Engineer: The target is protein transport protein SEC31 from Sordariomycetidae, possibly a single domain of it: MVDTLSRDMQRVASKAPQNFAPQVKDTQKRLNLLFDHLNNEELVKPDTIAQLSQLANALESKNYGEAHQIQVSIHENKTEECGNWMVGIKRLISMSKATP

The starting antibody Fv, with its heavy chain (HC) and light chain (LC) each numbered sequentially, is: VH: EVQLQESGPSLVKPSQTLSLTCSVTGDSETRFRWSWIRKFPGNKLEYMGYIRAKGRTTYHPSLKSRISITRDTSKNQYYLQLNSVTTEDTATYYCARQYLHYWGQGTSVTVSS VL: DIVLTQSPATLSVTPGDSVSLSCRASQSVDDLLHWYQQKSHESPRLLIKYASESLSGIPSRFSGSGSGTDFTLSINSVETEDFGMYFCQQSDDPLLTFGGGTKLEIK

This is the structural model for those sequences.
Amino acid sequence: MVDTLSRDMQRVASKAPQNFAPQVKDTQKRLNLLFDHLNNEELVKPDTIAQLSQLANALESKNYGEAHQIQVSIHENKTEECGNWMVGIKRLISMSKATP
Amino acid sequence: EVQLQESGPSLVKPSQTLSLTCSVTGDSETRFRWSWIRKFPGNKLEYMGYIRAKGRTTYHPSLKSRISITRDTSKNQYYLQLNSVTTEDTATYYCARQYLHYWGQGTSVTVSS
Amino acid sequence: DIVLTQSPATLSVTPGDSVSLSCRASQSVDDLLHWYQQKSHESPRLLIKYASESLSGIPSRFSGSGSGTDFTLSINSVETEDFGMYFCQQSDDPLLTFGGGTKLEIK
């Protein structure tokens, strides 16, 4: 899951217009917060990790509708687990859709 | 629903060690950062530090030489130890769970001769 | 250290008024700023996370705005239960910091 999200973030960063550079940098910062939580086995519970894996696979398959639906489901049902990193997921989906 | 409750002495003499316990009920999940915060007279809040899910700690630099945060996950308890207290450590002490969604009720501690 | 400066220190209002509370950060914290309410003899309660995100169980009259260094908590039509202390708190640095607070009191 982490590798899949990182590959899509790198792809988006390489294709993003110059005027999106601040948003790309902030999105990477927020994804790194998620990766820190995962590496330390904190905050994000196993069932949420499974949903994030499904979201990452949807992004890799360019199924942006499914990715969005999963993101909304996590945000609505996992309020305490959704920290600073959820905005990064939202932005990655949006930027990924704009750079197919 | 998760509940946090602080316990310990309400009065500590200068130069002694303040020891507080945070007891957690209603949830056995340990995958959080567990924090200690204190509120001074005059309503100033200070974040003292936290213990991570895997046991690593991070402390406010001003307290690093005399603070210790520990845990016993089998008892679902988190502990604050503050060495060499002075009257400036008089405060209400809170424990809280990551992103500070859940706070304990607070325990008032006075440091006085 | 990220210093958060809240203003005003005290805000006296009549129930029904709409008010805005300010928090300014010494450096950009993006939207990693959160608002808490603390009533007398109670623990702080999280009102708004990430500058503007609502929480379940918090009345809709509370809203937040801002990003970077300047943030606002708005209360539309203050109710008598809203009086108390309000704190902003940043999470951009893992060592969290709080603002000095704004006391909301009855006029």

Analyst: Every structure and binding outcome here is a computed prediction, not a measurement.

Engineer: Is the HC Y99V variant predicted to bind the target worse?

Analyst: No, about equally. In CDR-H3, Tyr99 hydrogen-bonds to target His37 and rests against Gly83, while the smaller valine makes no lasting contact. New packing by HC Phe32 and Gln98 may compensate. The starting design remains the parent.

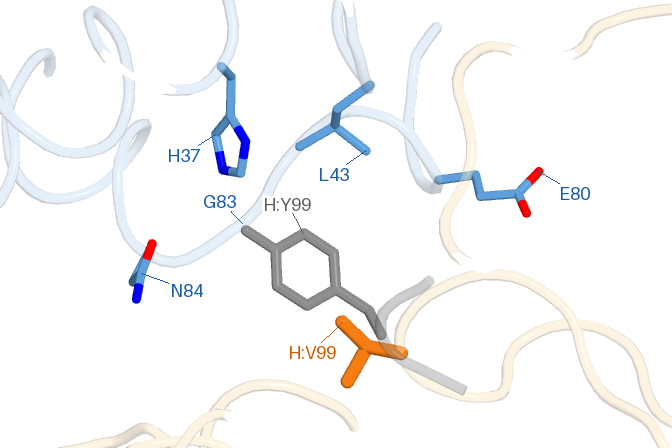
HC Y99V near target His37 and Gly83, with the old side chain gray, the new one orange and target residues blue. Throughout, dashed lines are the polar contacts of just the one model drawn; some don't hold up in repeat predictions, and the text doesn't count them.

Engineer: Is HC Q98N/LC D30E likely to make the binder stickier?

Analyst: Yes, far stickier in the prediction. HC Asn98 keeps glutamine's contact with target Leu43 and adds a hydrogen bond to Glu80. In CDR-L1, the longer Glu30 forms a salt bridge with target Arg91 instead of Lys29, though it still sits near the like-charged Asp26. Either edit could be responsible, and both enter the new parent.

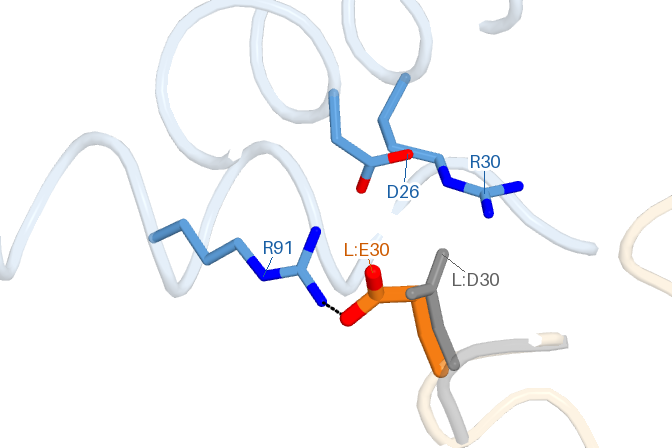
LC D30E near target Asp26, Arg30 and Arg91, with the old binder overlaid on the new pose.

Engineer: Would LC D92G tighten or loosen the grip?

Analyst: Loosen it, the model says. Asp92 in CDR-L3 forms a salt bridge with target Arg30, whereas glycine only grazes Lys29 and Arg30. Losing the charge pair is the likely cost.

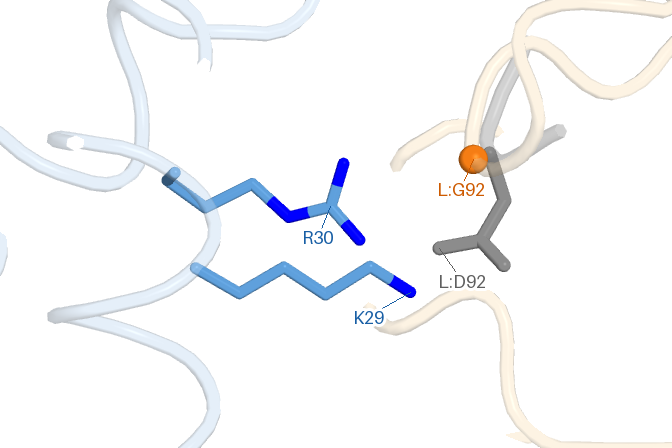
LC D92G beside target Lys29 and Arg30.

Engineer: If the binder carried HC H101R/LC K49S, would binding get stronger?

Analyst: No, it is predicted to weaken. HC His101 lies against target Thr79 and Glu80, but arginine touches only Glu80, without a salt bridge. In the LC framework, serine gives up Lys49's contact with Thr79. Both edits uncover that threonine, which may explain the decline.

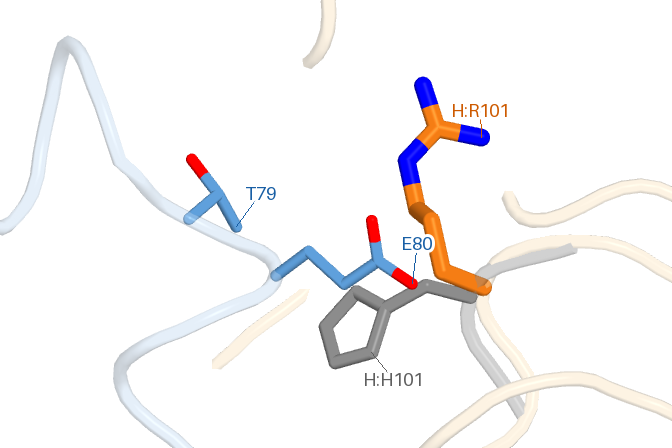
HC H101R beside target Thr79 and Glu80.

Engineer: Is the LC E53L variant expected to bind worse?

Analyst: No, better. In CDR-L2, Glu53 hydrogen-bonds to target His75 and pairs with Lys90, while leucine nestles against His75 and Glu76. LC Asp31 picks up the Lys90 salt bridge, and LC Tyr50 gains a hydrogen bond to the target's Thr79 backbone. An uncharged side chain plausibly makes a better neighbor for acidic Glu76. This becomes the parent.

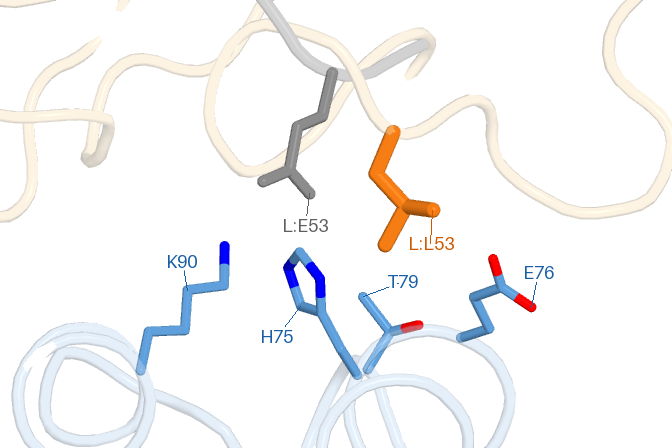
LC E53L among target His75, Glu76, Thr79 and Lys90.

Engineer: Is HC R52G/N98V likely to make it stickier?

Analyst: No, likely unchanged. Glycine in CDR-H2 forfeits Arg52's salt bridges to target Asp36 and Glu42, and Val98 touches Glu80 without asparagine's hydrogen bond. A new salt bridge from HC Glu29 to target Lys45 may offset some of that. The parent stays.

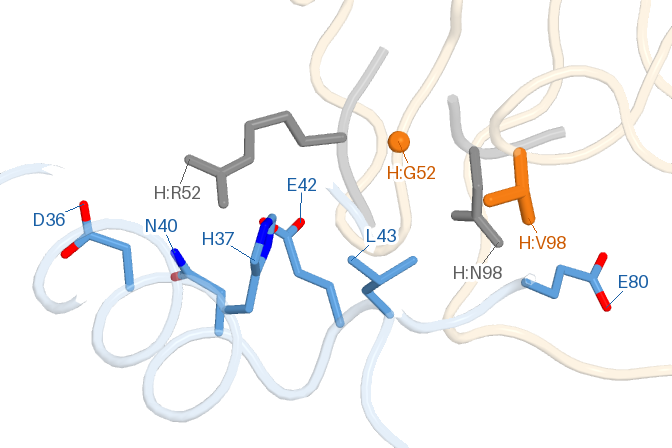
HC R52G/N98V with target Asp36, Glu42, Leu43 and Glu80.

Engineer: Would LC L53F tighten or loosen the grip?

Analyst: Neither, likely. Leucine covers target His75 and Glu76, and the ring covers Glu76 and Thr79. The extra bulk seems to shift the contact without improving it, so leucine stays.

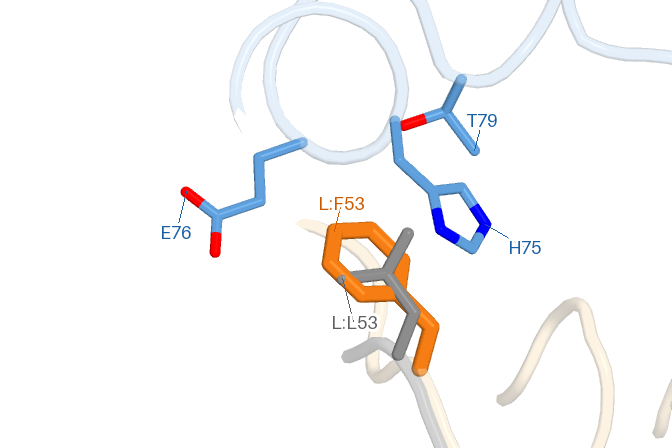
LC L53F beside target His75, Glu76 and Thr79.

Engineer: With LC L53I/L55Y, would binding get stronger?

Analyst: No, the model has it weakening. Isoleucine keeps leucine's contacts with target His75 and Glu76, and position 55 only brushes Thr79 as either residue. HC Tyr99 slips off target Asn84, but the contacts offer no clear explanation.

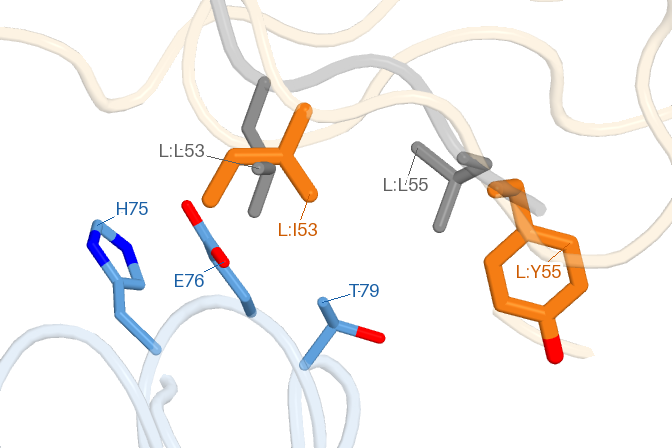
LC L53I/L55Y near target His75, Glu76 and Thr79.

Engineer: Is LC D92G going to bind worse on the parent that now has LC Leu53?

Analyst: Yes, it is predicted worse here too. Glycine makes a backbone hydrogen bond to target Arg30, but that apparently cannot replace aspartate's salt bridge.

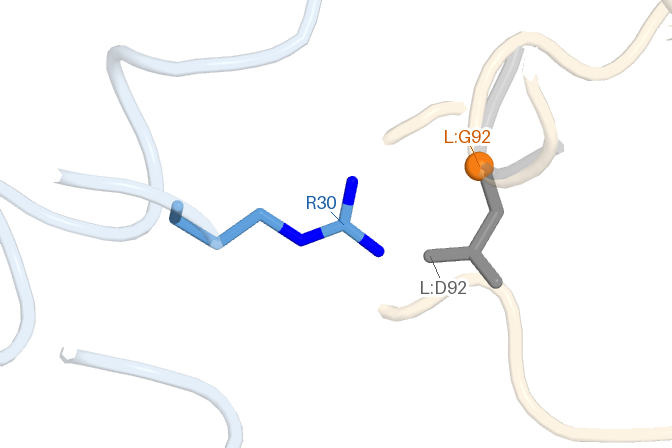
LC D92G beside target Arg30.

Engineer: Is LC E30Y likely to make the binder stickier?

Analyst: No, likely unchanged. Tyrosine lies against target Asp26 and Arg91, giving up the Arg91 salt bridge but also removing the repulsion from Asp26. Those effects may cancel, and Glu30 stays.

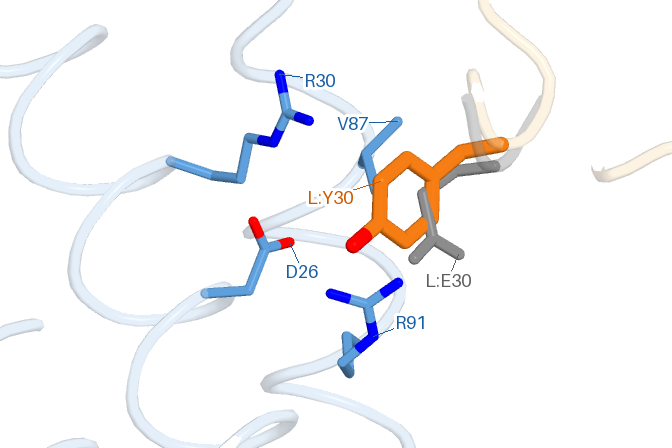
LC E30Y near target Asp26 and Arg91.

Engineer: Would HC R52L tighten or loosen the grip?

Analyst: Loosen it, by prediction. Leucine loses arginine's salt bridges to target Asp36 and Glu42 and finds no stable contact, although HC Arg56 takes over Asp36. The glycine variant loses those bridges without a net penalty, albeit with a second edit, so charge may not be the whole story.

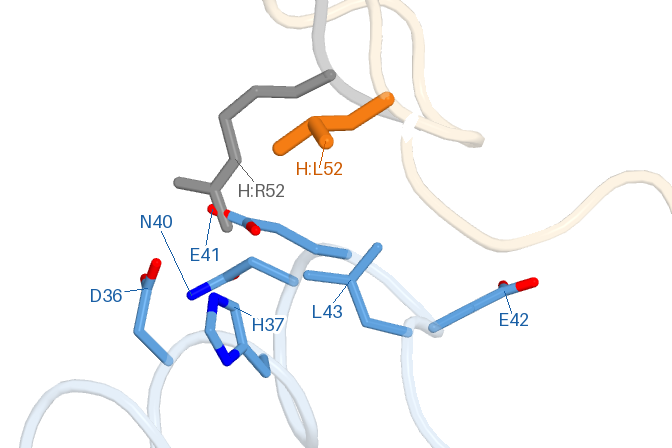
HC R52L near target Asp36, Asn40 and Glu42.

Engineer: If it carried LC E30D/L32D, would binding get stronger?

Analyst: No, it is expected to weaken. Both aspartates pair with target Arg30, but position 30 loses Arg91 and position 32 no longer rests on Asn84. Crowding acids around an arginine that LC Asp92 already serves in the parent may be a poor trade.

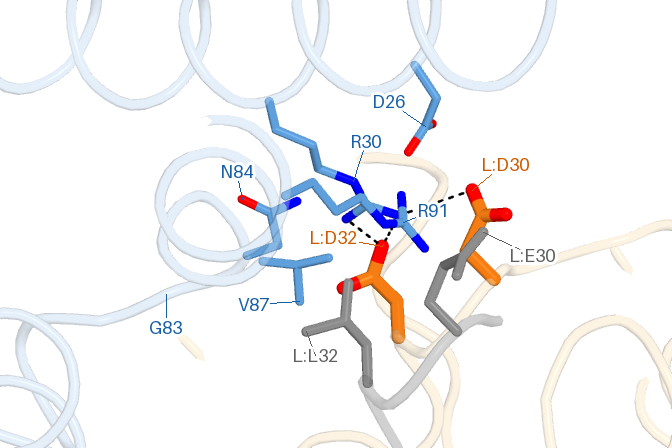
LC E30D/L32D with target Arg30, Asn84 and Arg91.

Engineer: Is the HC R52N variant going to bind worse?

Analyst: Yes, worse in the model. The short, neutral asparagine only skims target Asn40 and Glu42, apparently replacing neither arginine's salt bridges nor its packing against Glu42.

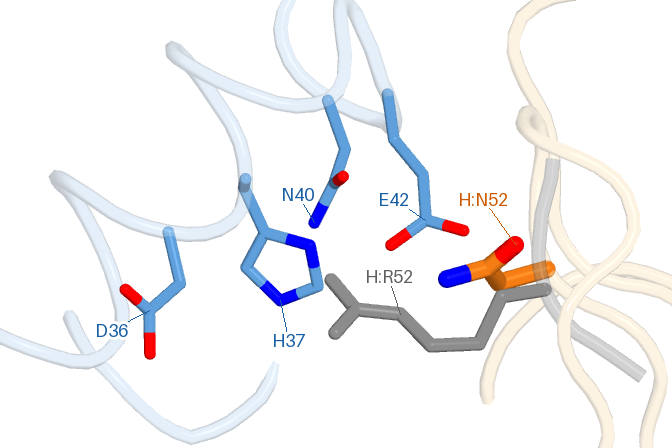
HC R52N near target Asp36, Asn40 and Glu42.

Engineer: Is HC R97Y/LC K49Y likely to make it stickier?

Analyst: No, likely less sticky. HC Arg97 forms a salt bridge with target Glu80, while tyrosine there makes no consistent contact. LC Tyr49 touches Thr79 as lysine does. The lost bridge is the natural suspect, though the edits are not separated.

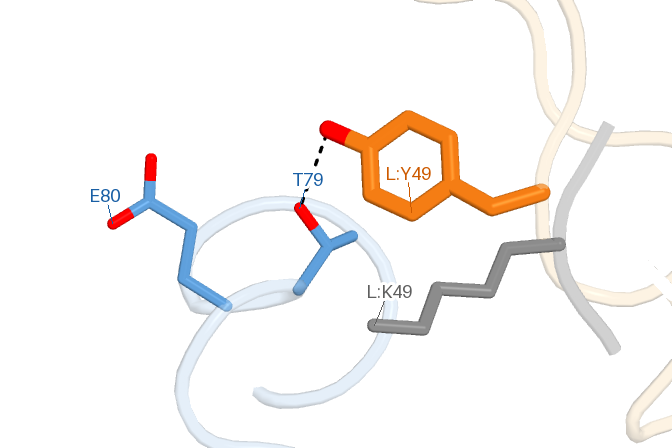
LC K49Y beside target Thr79 and Glu80.

Engineer: Would LC Y50A tighten or loosen the grip?

Analyst: Neither, likely. Tyr50 lies across target His75, Thr79 and Cys82 and hydrogen-bonds to the backbone of Thr79 and Gly83, whereas alanine scarcely reaches His75. New hydrogen bonds from LC Ser91 to target Asn84 may compensate. Tyrosine stays, but its many contacts don't make it indispensable.

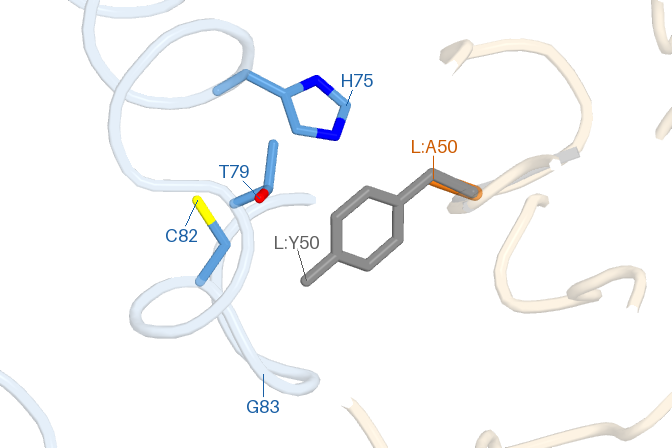
LC Y50A with target His75, Thr79, Cys82 and Gly83.

Engineer: With LC L53I alone, would binding get stronger?

Analyst: No, predicted binding stays about the same, and the parent stands. Both isomers sit against target His75 and Glu76. That suggests the earlier L53I/L55Y loss comes from L55Y or from the combination.

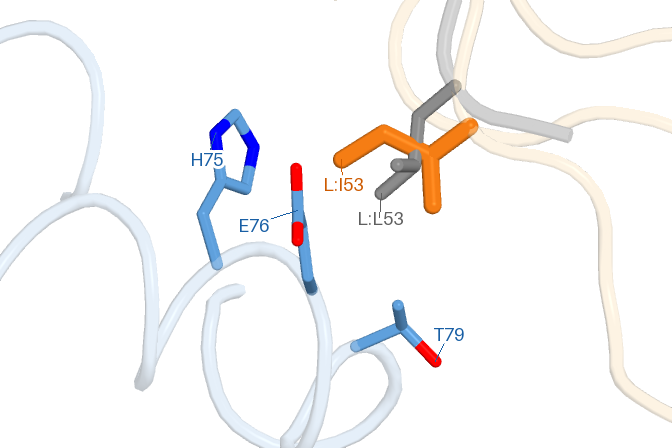
LC L53I beside target His75 and Glu76.

Engineer: Is the HC K54L/Y102T variant expected to bind worse?

Analyst: Yes, worse. Leu54 keeps lysine's contact with target Asn40 but removes a positive charge near an acidic loop. In CDR-H3, threonine loses Tyr102's contact with target Glu80. Either change could account for it.

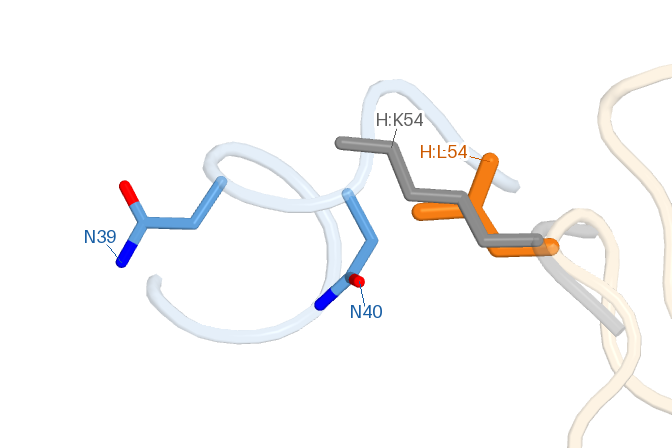
HC K54L near target Asn39 and Asn40.

Engineer: Is HC R52Y likely to make the binder stickier?

Analyst: Yes, likely stickier. Tyrosine gives up the salt bridges to target Asp36 and Glu42 but still lies against Glu42, unlike glycine, leucine or asparagine. HC Arg31 gains contacts with target Glu41 and Glu42, and HC Glu29 with Lys45. The ring may help seat the binder on this loop, and the edit is kept.

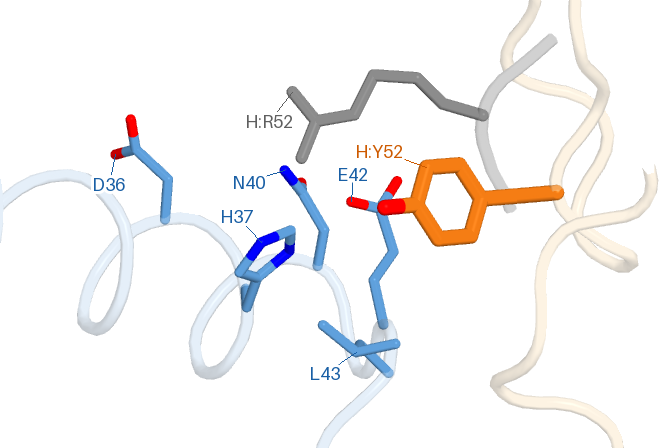
HC R52Y near target Asp36, Asn40 and Glu42.

Engineer: Which design is best overall?

Analyst: The one with HC R52Y/Q98N and LC D30E/E53L, predicted to bind far better than the start, with a confidently modelled interface: VH: EVQLQESGPSLVKPSQTLSLTCSVTGDSETRFRWSWIRKFPGNKLEYMGYIYAKGRTTYHPSLKSRISITRDTSKNQYYLQLNSVTTEDTATYYCARNYLHYWGQGTSVTVSS VL: DIVLTQSPATLSVTPGDSVSLSCRASQSVEDLLHWYQQKSHESPRLLIKYASLSLSGIPSRFSGSGSGTDFTLSINSVETEDFGMYFCQQSDDPLLTFGGGTKLEIK

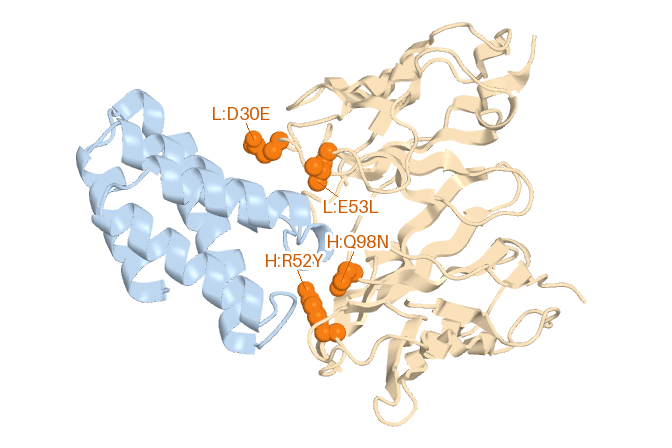
The final complex, with the target pale blue, the binder pale orange and side chains that differ from the start as orange spheres.

Engineer: So what does this target want from a binder?

Analyst: The predictions favor surrounding target Glu80 with CDR-H3: a positive charge at HC 97, a short hydrogen-bonding side chain at 98, and rings at 101 and 102, though that evidence comes from paired edits. Along the target loop from Glu41 to Lys45, they favor tyrosine at HC 52, with HC Arg31 lying against the loop and HC Lys54 and Arg56 supplying charge partners.

On the LC, they favor an acid at 92 for target Arg30 and a hydrophobic residue at 53 against Glu76, where leucine, isoleucine and phenylalanine do about equally well. LC Asp31 pairs with target Lys90, and either glutamate or tyrosine at LC 30 suits Arg91.

They argue against glycine at LC 92, leucine or asparagine at HC 52, and, less certainly, tyrosine at LC 55, aspartates at both LC 30 and 32, or stripping contacts from target Thr79 and Glu80. Smaller residues are tolerated at HC 99 and LC 50, but bring no predicted gain.